# Design review of an antibody Fv against an Activator of Hsp90 ATPase 1 family protein

The starting design was an antibody Fv modelled against an Activator of Hsp90 ATPase 1 family protein, lying across a helix and the C-terminal loop of the target sequence. All structures and binding outcomes here were computed, and none was measured.

Target: MAQEPVFQYTHVEAGLVENVVLRPTESSETYPSGWKYTLHLGTLEDLTLVRFDNAHEDTKGHEHHTAAGDVDDVTFPGMEELLVDFWASADEYWEAVGGDPPRPY

Starting design: VH: EVQLVQSGAEVKKPGESLKISCKGSGYDFTSSFIGWVRQMPGKGLEWMGYIIPGSSRTRYSEKFKVQVTISADKSISTAYLQWSSLKASDTAMYYCARQPGFLSDIPAYDVWGQGTLVTVSS VL: DIVMTQTPLSLSVTPGQPASISCRSSQSVTDEVYGKQLHWYLQKPGQSPQLLIYEASNRFSGVPDRFSGSGSGTDFTLKISRVEAEDVGVYYCMQHLRSPHTFGQGTKVEIK

A model of the two together, with the target as the first chain:
Amino acid sequence: MAQEPVFQYTHVEAGLVENVVLRPTESSETYPSGWKYTLHLGTLEDLTLVRFDNAHEDTKGHEHHTAAGDVDDVTFPGMEELLVDFWASADEYWEAVGGDPPRPY
Amino acid sequence: EVQLVQSGAEVKKPGESLKISCKGSGYDFTSSFIGWVRQMPGKGLEWMGYIIPGSSRTRYSEKFKVQVTISADKSISTAYLQWSSLKASDTAMYYCARQPGFLSDIPAYDVWGQGTLVTVSS
Amino acid sequence: DIVMTQTPLSLSVTPGQPASISCRSSQSVTDEVYGKQLHWYLQKPGQSPQLLIYEASNRFSGVPDRFSGSGSGTDFTLKISRVEAEDVGVYYCMQHLRSPHTFGQGTKVEIK
């Protein structure tokens, strides 16, 4: 059964868009991690700078998309750990544009 | 019982190095954040920064960024605050405090260490 | 930096009487995602700070119900309905929404 997000937001500042969606799922062959997530930083013109998702976890695993256009597989470290890794990467871009999105820590 | 136990009081001279510790017990040390807070004599509380022990990621208040180093050794559930060269103006009480993980219901420093008094005098 | 301003800075209260402490922030510390990232701490004489109220209005475990918090945006209030001798100390508000996290100056509460 699809679940509502336990955590989601969009932050727009200085030409960048940060979007995070975390949905718990039952652990299954479709989502072995028990999560469906999207962690995204991009521009208002739809250029991706940092993205993690697992839209097709059962066939493509956990994907990491870079600004260069690469798509890498990553080992899932846990939901909080992955989100922290995403924020660390995104904050390099936020610092460069003078943005200051809220962080829960 | 969740506890943070800090190392004992220190009396130092200007120019000396110092590393004080904060040991957590009674919870999963890697699932939380450890913040450091300074209280100068007779003054209020100042947030210095934090570490996420599970990832070793840190964030500093700009005021303290070049003056201290925050680190952790998760194998012994211990966080550290360190100076390479103390100044008389570093004389203060230093607290560590725990924040549960950010997906928890209590996003605040809920457990505090007893404090470490650092005195730096010529 | 978000500046947190407490008023009054000192309060002398007859036992059993109410007390009220204001905390104002230089910009909003209420967020659609993270809620009201405003917390209240008490530092009793010679002790470490202790959490009283988190997210503006939630009492932490073990905190008596004479303590209550309210507010949103930039304006927050801590109330003690009947001050007792054990309530003496310095009360701090803290915003936890933006780095650097910042405390108010403190409000010293005494019994007269």
């Amino acid at each position: 059964m699809a679940q509502e997000p336990v955590f989601q937001y969009t932050h727009v500042e200085a030409g960048l868009v940060e979007n995070v969606v975390l949905r718990p799922t039952e652990s299954s062959e479709t989502y072995p991690s028990g999560w469906k997530y999207t962690l995204h930083l991009g521009t208002l013109e739809d250029l991706t700078l940092v993205r993690f998702d697992n839209a097709h976890e059962d066939t493509k695993g956990h994907e990491h998309h870079t600004a260069a256009g690469d798509v890498d597989d990553v080992t899932f470290p846990g939901m909080e750990e992955l989100l922290v890794d995403f924020w660390a990467s995104a904050d390099e871009y936020w610092e460069a544009v003078g943005g200051d999105p809220p962080r829960p820590y | 019982e969740v506890q943070l136990v800090q190392s004992g009081a220190e009396v130092k001279k200007p120019g000396e190095s110092l590393k004080i510790s904060c040991k957590g017990s009674g919870y999963d040390f890697t699932s939380s954040f450890i913040g450091w807070v300074r209280q100068m004599p007779g003054k209020g509380l100042e947030w210095m920064g934090y570490i996420i022990p599970g990832s070793s990621r840190t964030r500093y208040s700009e005021k303290f960024k070049v003056q201290v180093t925050i680190s952790a050794d998760k194998s012994i559930s211990t966080a550290y605050l360190q100076w390479s060269s103390l100044k008389a103006s570093d004389t203060a009480m230093y607290y560590c405090a725990r924040q549960p993980g950010f997906l928890s219901d209590i996003p605040a420093y809920d457990v505090w260490g007893q404090g470490t008094l650092v005195t730096v005098s010529s | 930096d978000i500046v947190m301003t407490q008023t009054p800075l000192s309060l002398s209260v007859t036992p059993g009487q109410p007390a009220s402490i204001s905390c104002r922030s230089s910009q909003s510390v209420t967020d659609e995602v993270y809620g009201k990232q405003l917390h209240w701490y008490l530092q009793k004489p010679g002790q470490s700070p202790q959490l009283l109220i988190y997210e503006a209005s939630n009492r932490f475990s073990g905190v008596p119900d004479r303590f209550s918090g309210s507010g949103s945006g930039t304006d927050f209030t801590l109330k003690i309905s009947r001050v007792e001798a054990e309530d003496v100390g310095v009360y701090y508000c803290m915003q936890h929404l933006r780095s650097p996290h910042t405390f108010g100056q403190g409000t010293k509460v005494e019994i007269k």

Residues are numbered sequentially along each chain. Heavy I52 and R57 lay on the helix around target V84, while heavy F102 sat between that helix and target P104 and Y105. Heavy L103 reached target F7, L22 and E80. Light V33 and Y34 met the strand at target F7, and light L97 and R98 rested on target P102.

## CDR-L1, CDR-H3 and their neighbours

The first step was light Y34M + light H96F. Light Y34 had rested on target F7, P102 and P104, while light H96 only grazed target R103, P104 and Y105. Following these swaps, predicted binding was reduced, and the starting design remained the current lead. No reliable pose emerged. Losing the ring at light 34 may have mattered, but the swaps were not tested apart.

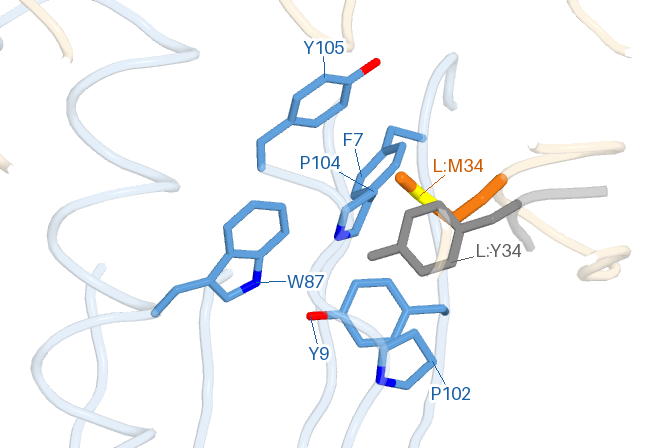
Light Y34M is shown near target F7, P102 and P104, with the old side chain gray, the new one orange and target residues blue. Here and below, any dashes link polar atoms that lie close in one sampled model; the text follows the consensus of the predictions, so the two can differ.

Next came heavy F102P + light Y34W. Heavy F102 had touched target E80, L83, V84, W87, P104 and Y105, and light Y34 target F7, P102 and P104. This variant was predicted to bind far more strongly and became the current lead. The proline kept target E80, L83, W87 and Y105, while the tryptophan spanned target F7, W87, P104 and Y105. Heavy Y50 gained a hydrogen bond to the backbone of target Y105, as light H101 lost its hold on that residue. The smaller proline may have made room for the larger indole, though neither swap can be credited alone.

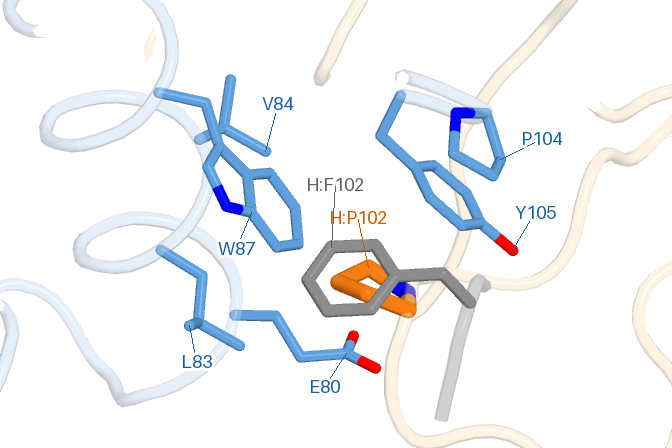
Heavy F102P is shown among target E80, L83, W87 and Y105.

Heavy R59H + heavy P102N replaced that proline and an arginine that had formed a salt bridge with target D91 and a hydrogen bond to the backbone of target Y105. Carrying both swaps, the binder was expected to bind far worse than the current lead. It could not be placed with confidence. Losing the salt bridge and putting a polar amide against hydrophobic residues were both plausible costs.

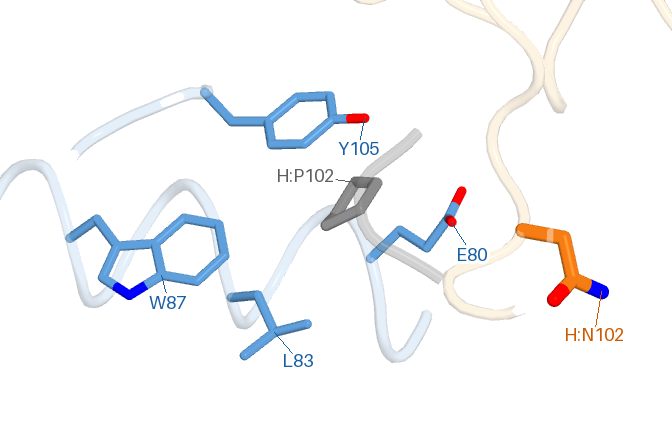
Heavy P102N, laid onto the earlier design's pose, is shown near target E80, L83, W87 and Y105.

## CDR-H1 and CDR-H2 along the helix

Heavy I52F changed a residue that had touched only target V84. The variant's modelled binding was stronger than that of the current lead, which it replaced. The phenylalanine covered target E80 and E81 as well as V84, and heavy S55 gained a hydrogen bond to target D85. Broader packing along the helix probably explained the gain, which came even though heavy R59 now lay near the like-charged target R103.

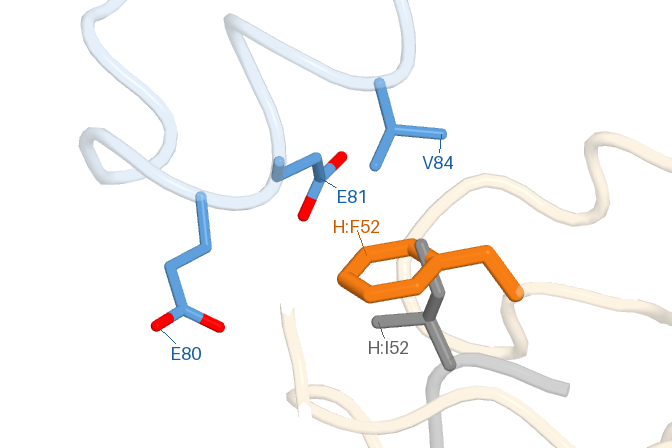
Heavy I52F is shown beside target E80, E81 and V84.

Heavy R57K swapped an arginine that had lain on target V84 and A88 and formed a salt bridge with D85. With lysine in place, the binder roughly matched the current lead in predicted binding, and the swap was not kept. The lysine lay against the same residues without the salt bridge, suggesting that this bridge was dispensable.

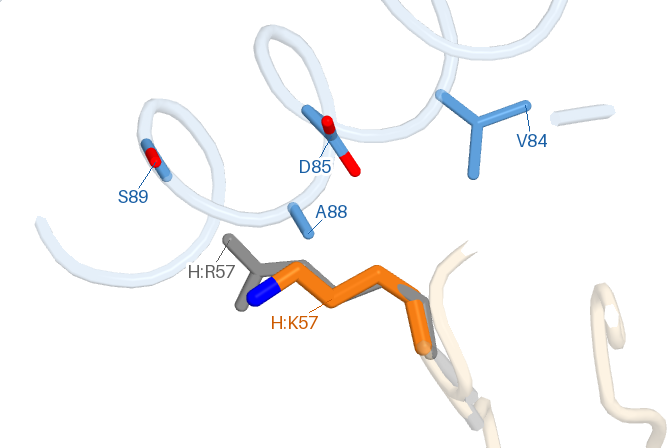
Heavy R57K is shown with target V84, D85, A88 and S89.

In heavy F33L + heavy R59M, the old phenylalanine had touched target V84 and Y105, and the arginine had paired with target D91 near R103. The predicted effect was weaker binding. The leucine kept only target Y105, and the methionine made no lasting contact. Relieving the charge repulsion apparently did not make up for the lost packing, the lost salt bridge, or both.

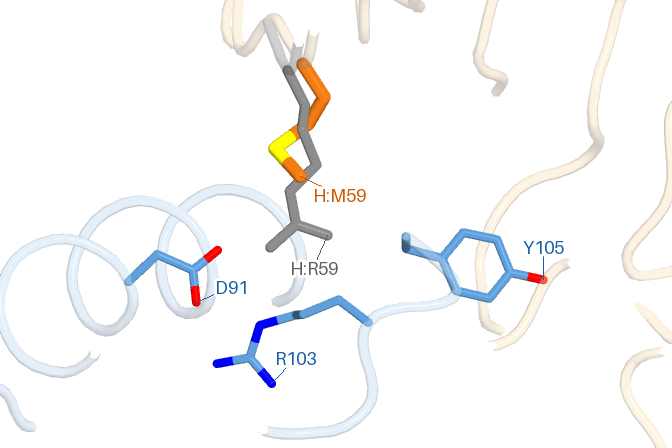
Heavy R59M is shown near target D91, R103 and Y105.

Heavy F33Q then changed only the ring that had met target V84 and Y105. Following this swap, computed binding was reduced relative to the current lead. The glutamine kept target Y105 but lost V84, and amid other shifts light W34 lost its hydrogen bond to the backbone of target P102. A large hydrophobic ring seemed better suited to bridging helix and loop.

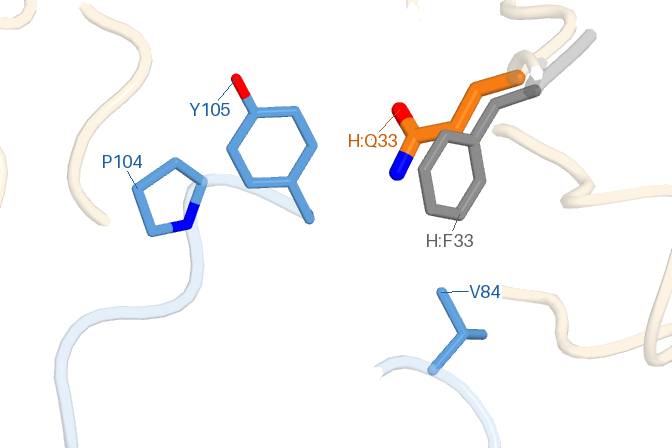
Heavy F33Q is shown beside target V84, P104 and Y105.

## The centre and rim of the interface

Heavy P102A replaced the proline, which by then touched target E80, L83, V84, W87 and Y105. The variant was predicted to bind about as strongly as the current lead, and proline stayed. The alanine kept target W87 and Y105, and its backbone formed a hydrogen bond with target E80. Unlike proline, alanine has a backbone NH, and the new bond may have offset the lost packing.

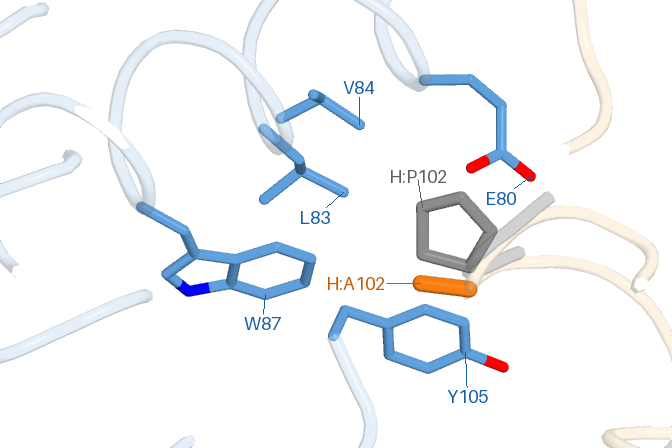
Heavy P102A is shown among target E80, L83, V84, W87 and Y105.

Light L97I altered a leucine that had rested on target P102 and shared a backbone-to-backbone hydrogen bond with target R103. Carrying isoleucine, the binder was expected to bind like the current lead, which was retained. Both interactions survived, with added packing against target R103. The main-chain bond probably made so conservative a swap easy to accept.

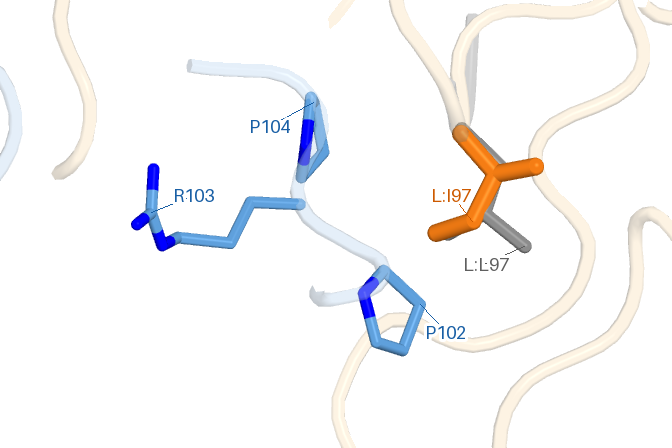
Light L97I is shown along target P102, R103 and P104.

Heavy S31I changed a serine that had only brushed target E80. Modelled binding was on par with that of the current lead, and the swap was not carried forward. The isoleucine did settle against target E80, but a hydrophobic contact with a charged residue presumably offered little.

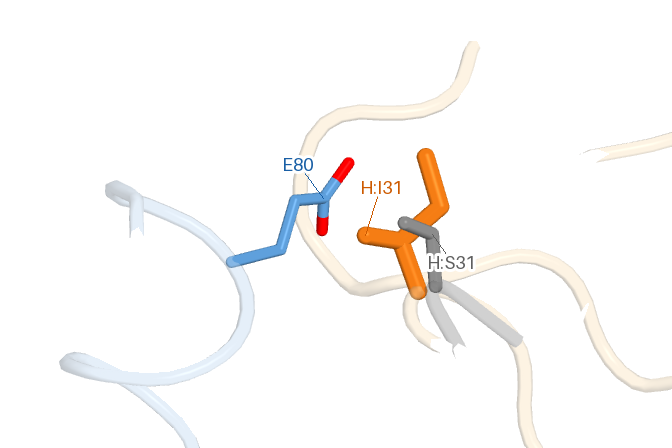
Heavy S31I is shown next to target E80.

## The light-chain loops and the heavy-chain core

Light V33Q + light W34L changed adjacent residues that had both touched target F7 and Y9. The tryptophan had also reached target W87, R103, P104 and Y105 and bonded to the backbone of target P102. With these swaps in place, the binder fell far short of the current lead in predicted binding. The glutamine kept only target Y9, while the leucine lost target Y9, W87, Y105 and the hydrogen bond. Leucine was probably too small to span strand, helix and loop, although the glutamine may have contributed.

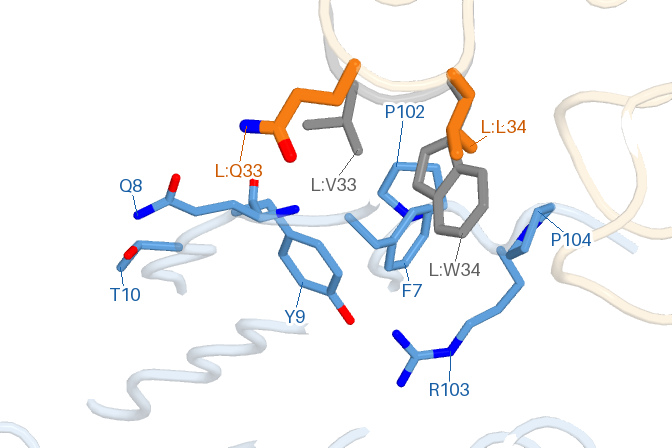
Light V33Q + light W34L is shown near target F7, Y9, P102, R103 and P104.

Heavy L103Y replaced a leucine that had nestled against target W35, M79, E80 and L83, its backbone bonded to E80. The predicted effect was that binding weakened. The tyrosine reached target L22 and kept W35 and E80, but lost M79, L83 and the hydrogen bond. This largely hydrophobic patch seemed to fit leucine better than a longer ring with a polar tip.

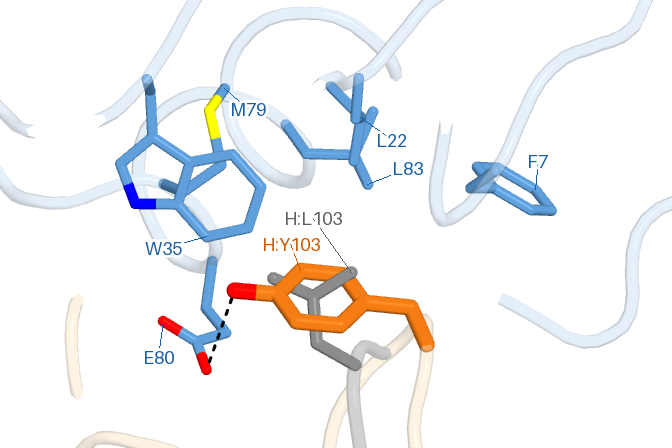
Heavy L103Y is shown among target L22, W35, M79, E80 and L83.

In heavy G101Y + light L97Q, the glycine had skimmed target E80 and Y105, and the leucine had held target P102 and the backbone of R103. Following these swaps, computed binding was greatly reduced. There was no dependable pose, so contacts could not explain the result. Tyrosine may have crowded or reshaped CDR-H3, but its effect was not isolated.

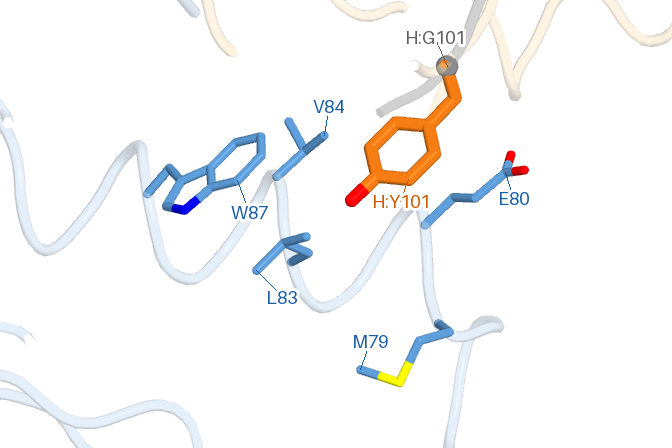
Heavy G101Y is shown near target M79, E80, L83, V84 and W87.

Light W34L + light L97W replaced the tryptophan reaching from target F7 to Y105 and the leucine on target P102. This variant was predicted to bind far less strongly than the current lead. Light L34 again missed target Y9, W87 and Y105, while light W97 touched target P102 without the backbone bond to R103. A tryptophan at light 97 apparently could not stand in for one at light 34, and may have carried its own cost.

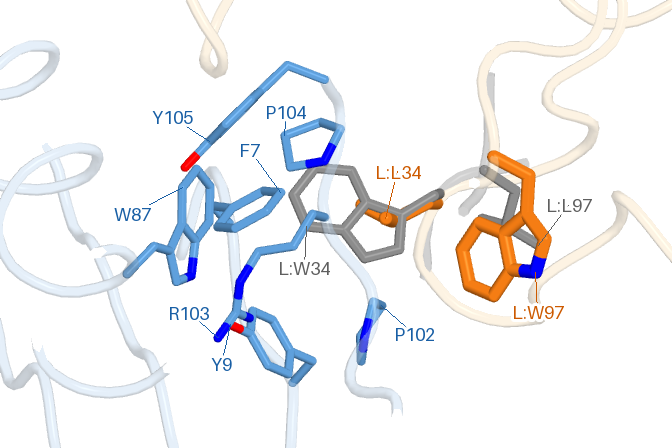
Light W34L + light L97W is shown with target F7, Y9, W87 and P102 through Y105.

Heavy F52L + heavy P102F changed the ring on target E80, E81 and V84 and the proline between the helix and target Y105. Carrying both, the binder was expected to bind far worse than the current lead. The leucine lost target E80, the phenylalanine missed target V84, and heavy S55 and light W34 lost their hydrogen bonds. Reduced helix coverage, crowding of the tryptophan, or both may have been responsible.

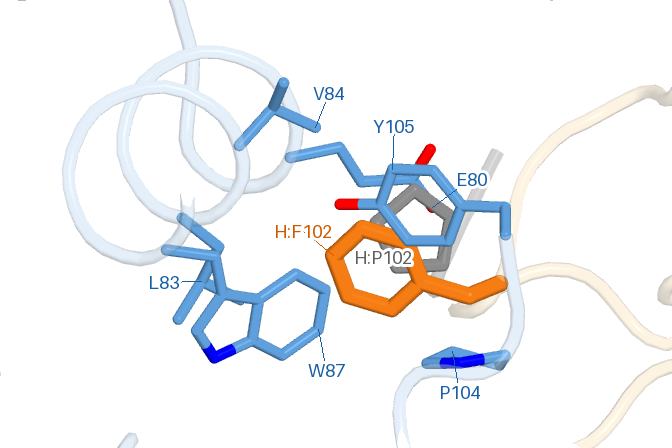
Heavy P102F is shown among target E80, L83, V84, W87, P104 and Y105.

## The interface as a whole

The best design carried heavy I52F + heavy F102P + light Y34W. It had a confidently modelled interface and was predicted to bind far better than the start.

Final design: VH: EVQLVQSGAEVKKPGESLKISCKGSGYDFTSSFIGWVRQMPGKGLEWMGYIFPGSSRTRYSEKFKVQVTISADKSISTAYLQWSSLKASDTAMYYCARQPGPLSDIPAYDVWGQGTLVTVSS VL: DIVMTQTPLSLSVTPGQPASISCRSSQSVTDEVWGKQLHWYLQKPGQSPQLLIYEASNRFSGVPDRFSGSGSGTDFTLKISRVEAEDVGVYYCMQHLRSPHTFGQGTKVEIK

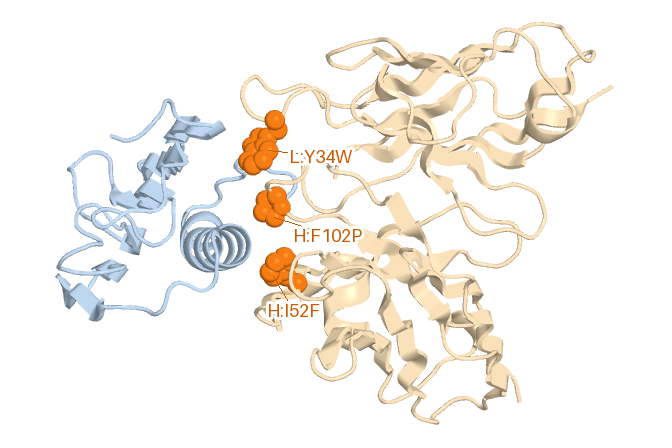
The final complex is shown with the target pale blue, the binder pale orange and side chains that differ from the start as orange spheres.

The predictions favored hydrophobic side chains sized to the space around target W87 and Y105: tryptophan at light 34, with a compact proline or alanine at heavy 102. Along the helix they favored phenylalanine at heavy 33 and 52 and leucine at heavy 103. Leucine or isoleucine at light 97 preserved the backbone bond to target R103. Heavy 57 accepted arginine or lysine, and heavy 31 serine or isoleucine.

They disfavored glutamine at heavy 33 and tyrosine at heavy 103. On the less certain evidence of paired swaps, they also argued against removing the ring at light 34 or heavy 52, adding bulk at heavy 101, placing asparagine or phenylalanine at heavy 102, and giving up heavy R59 opposite target D91.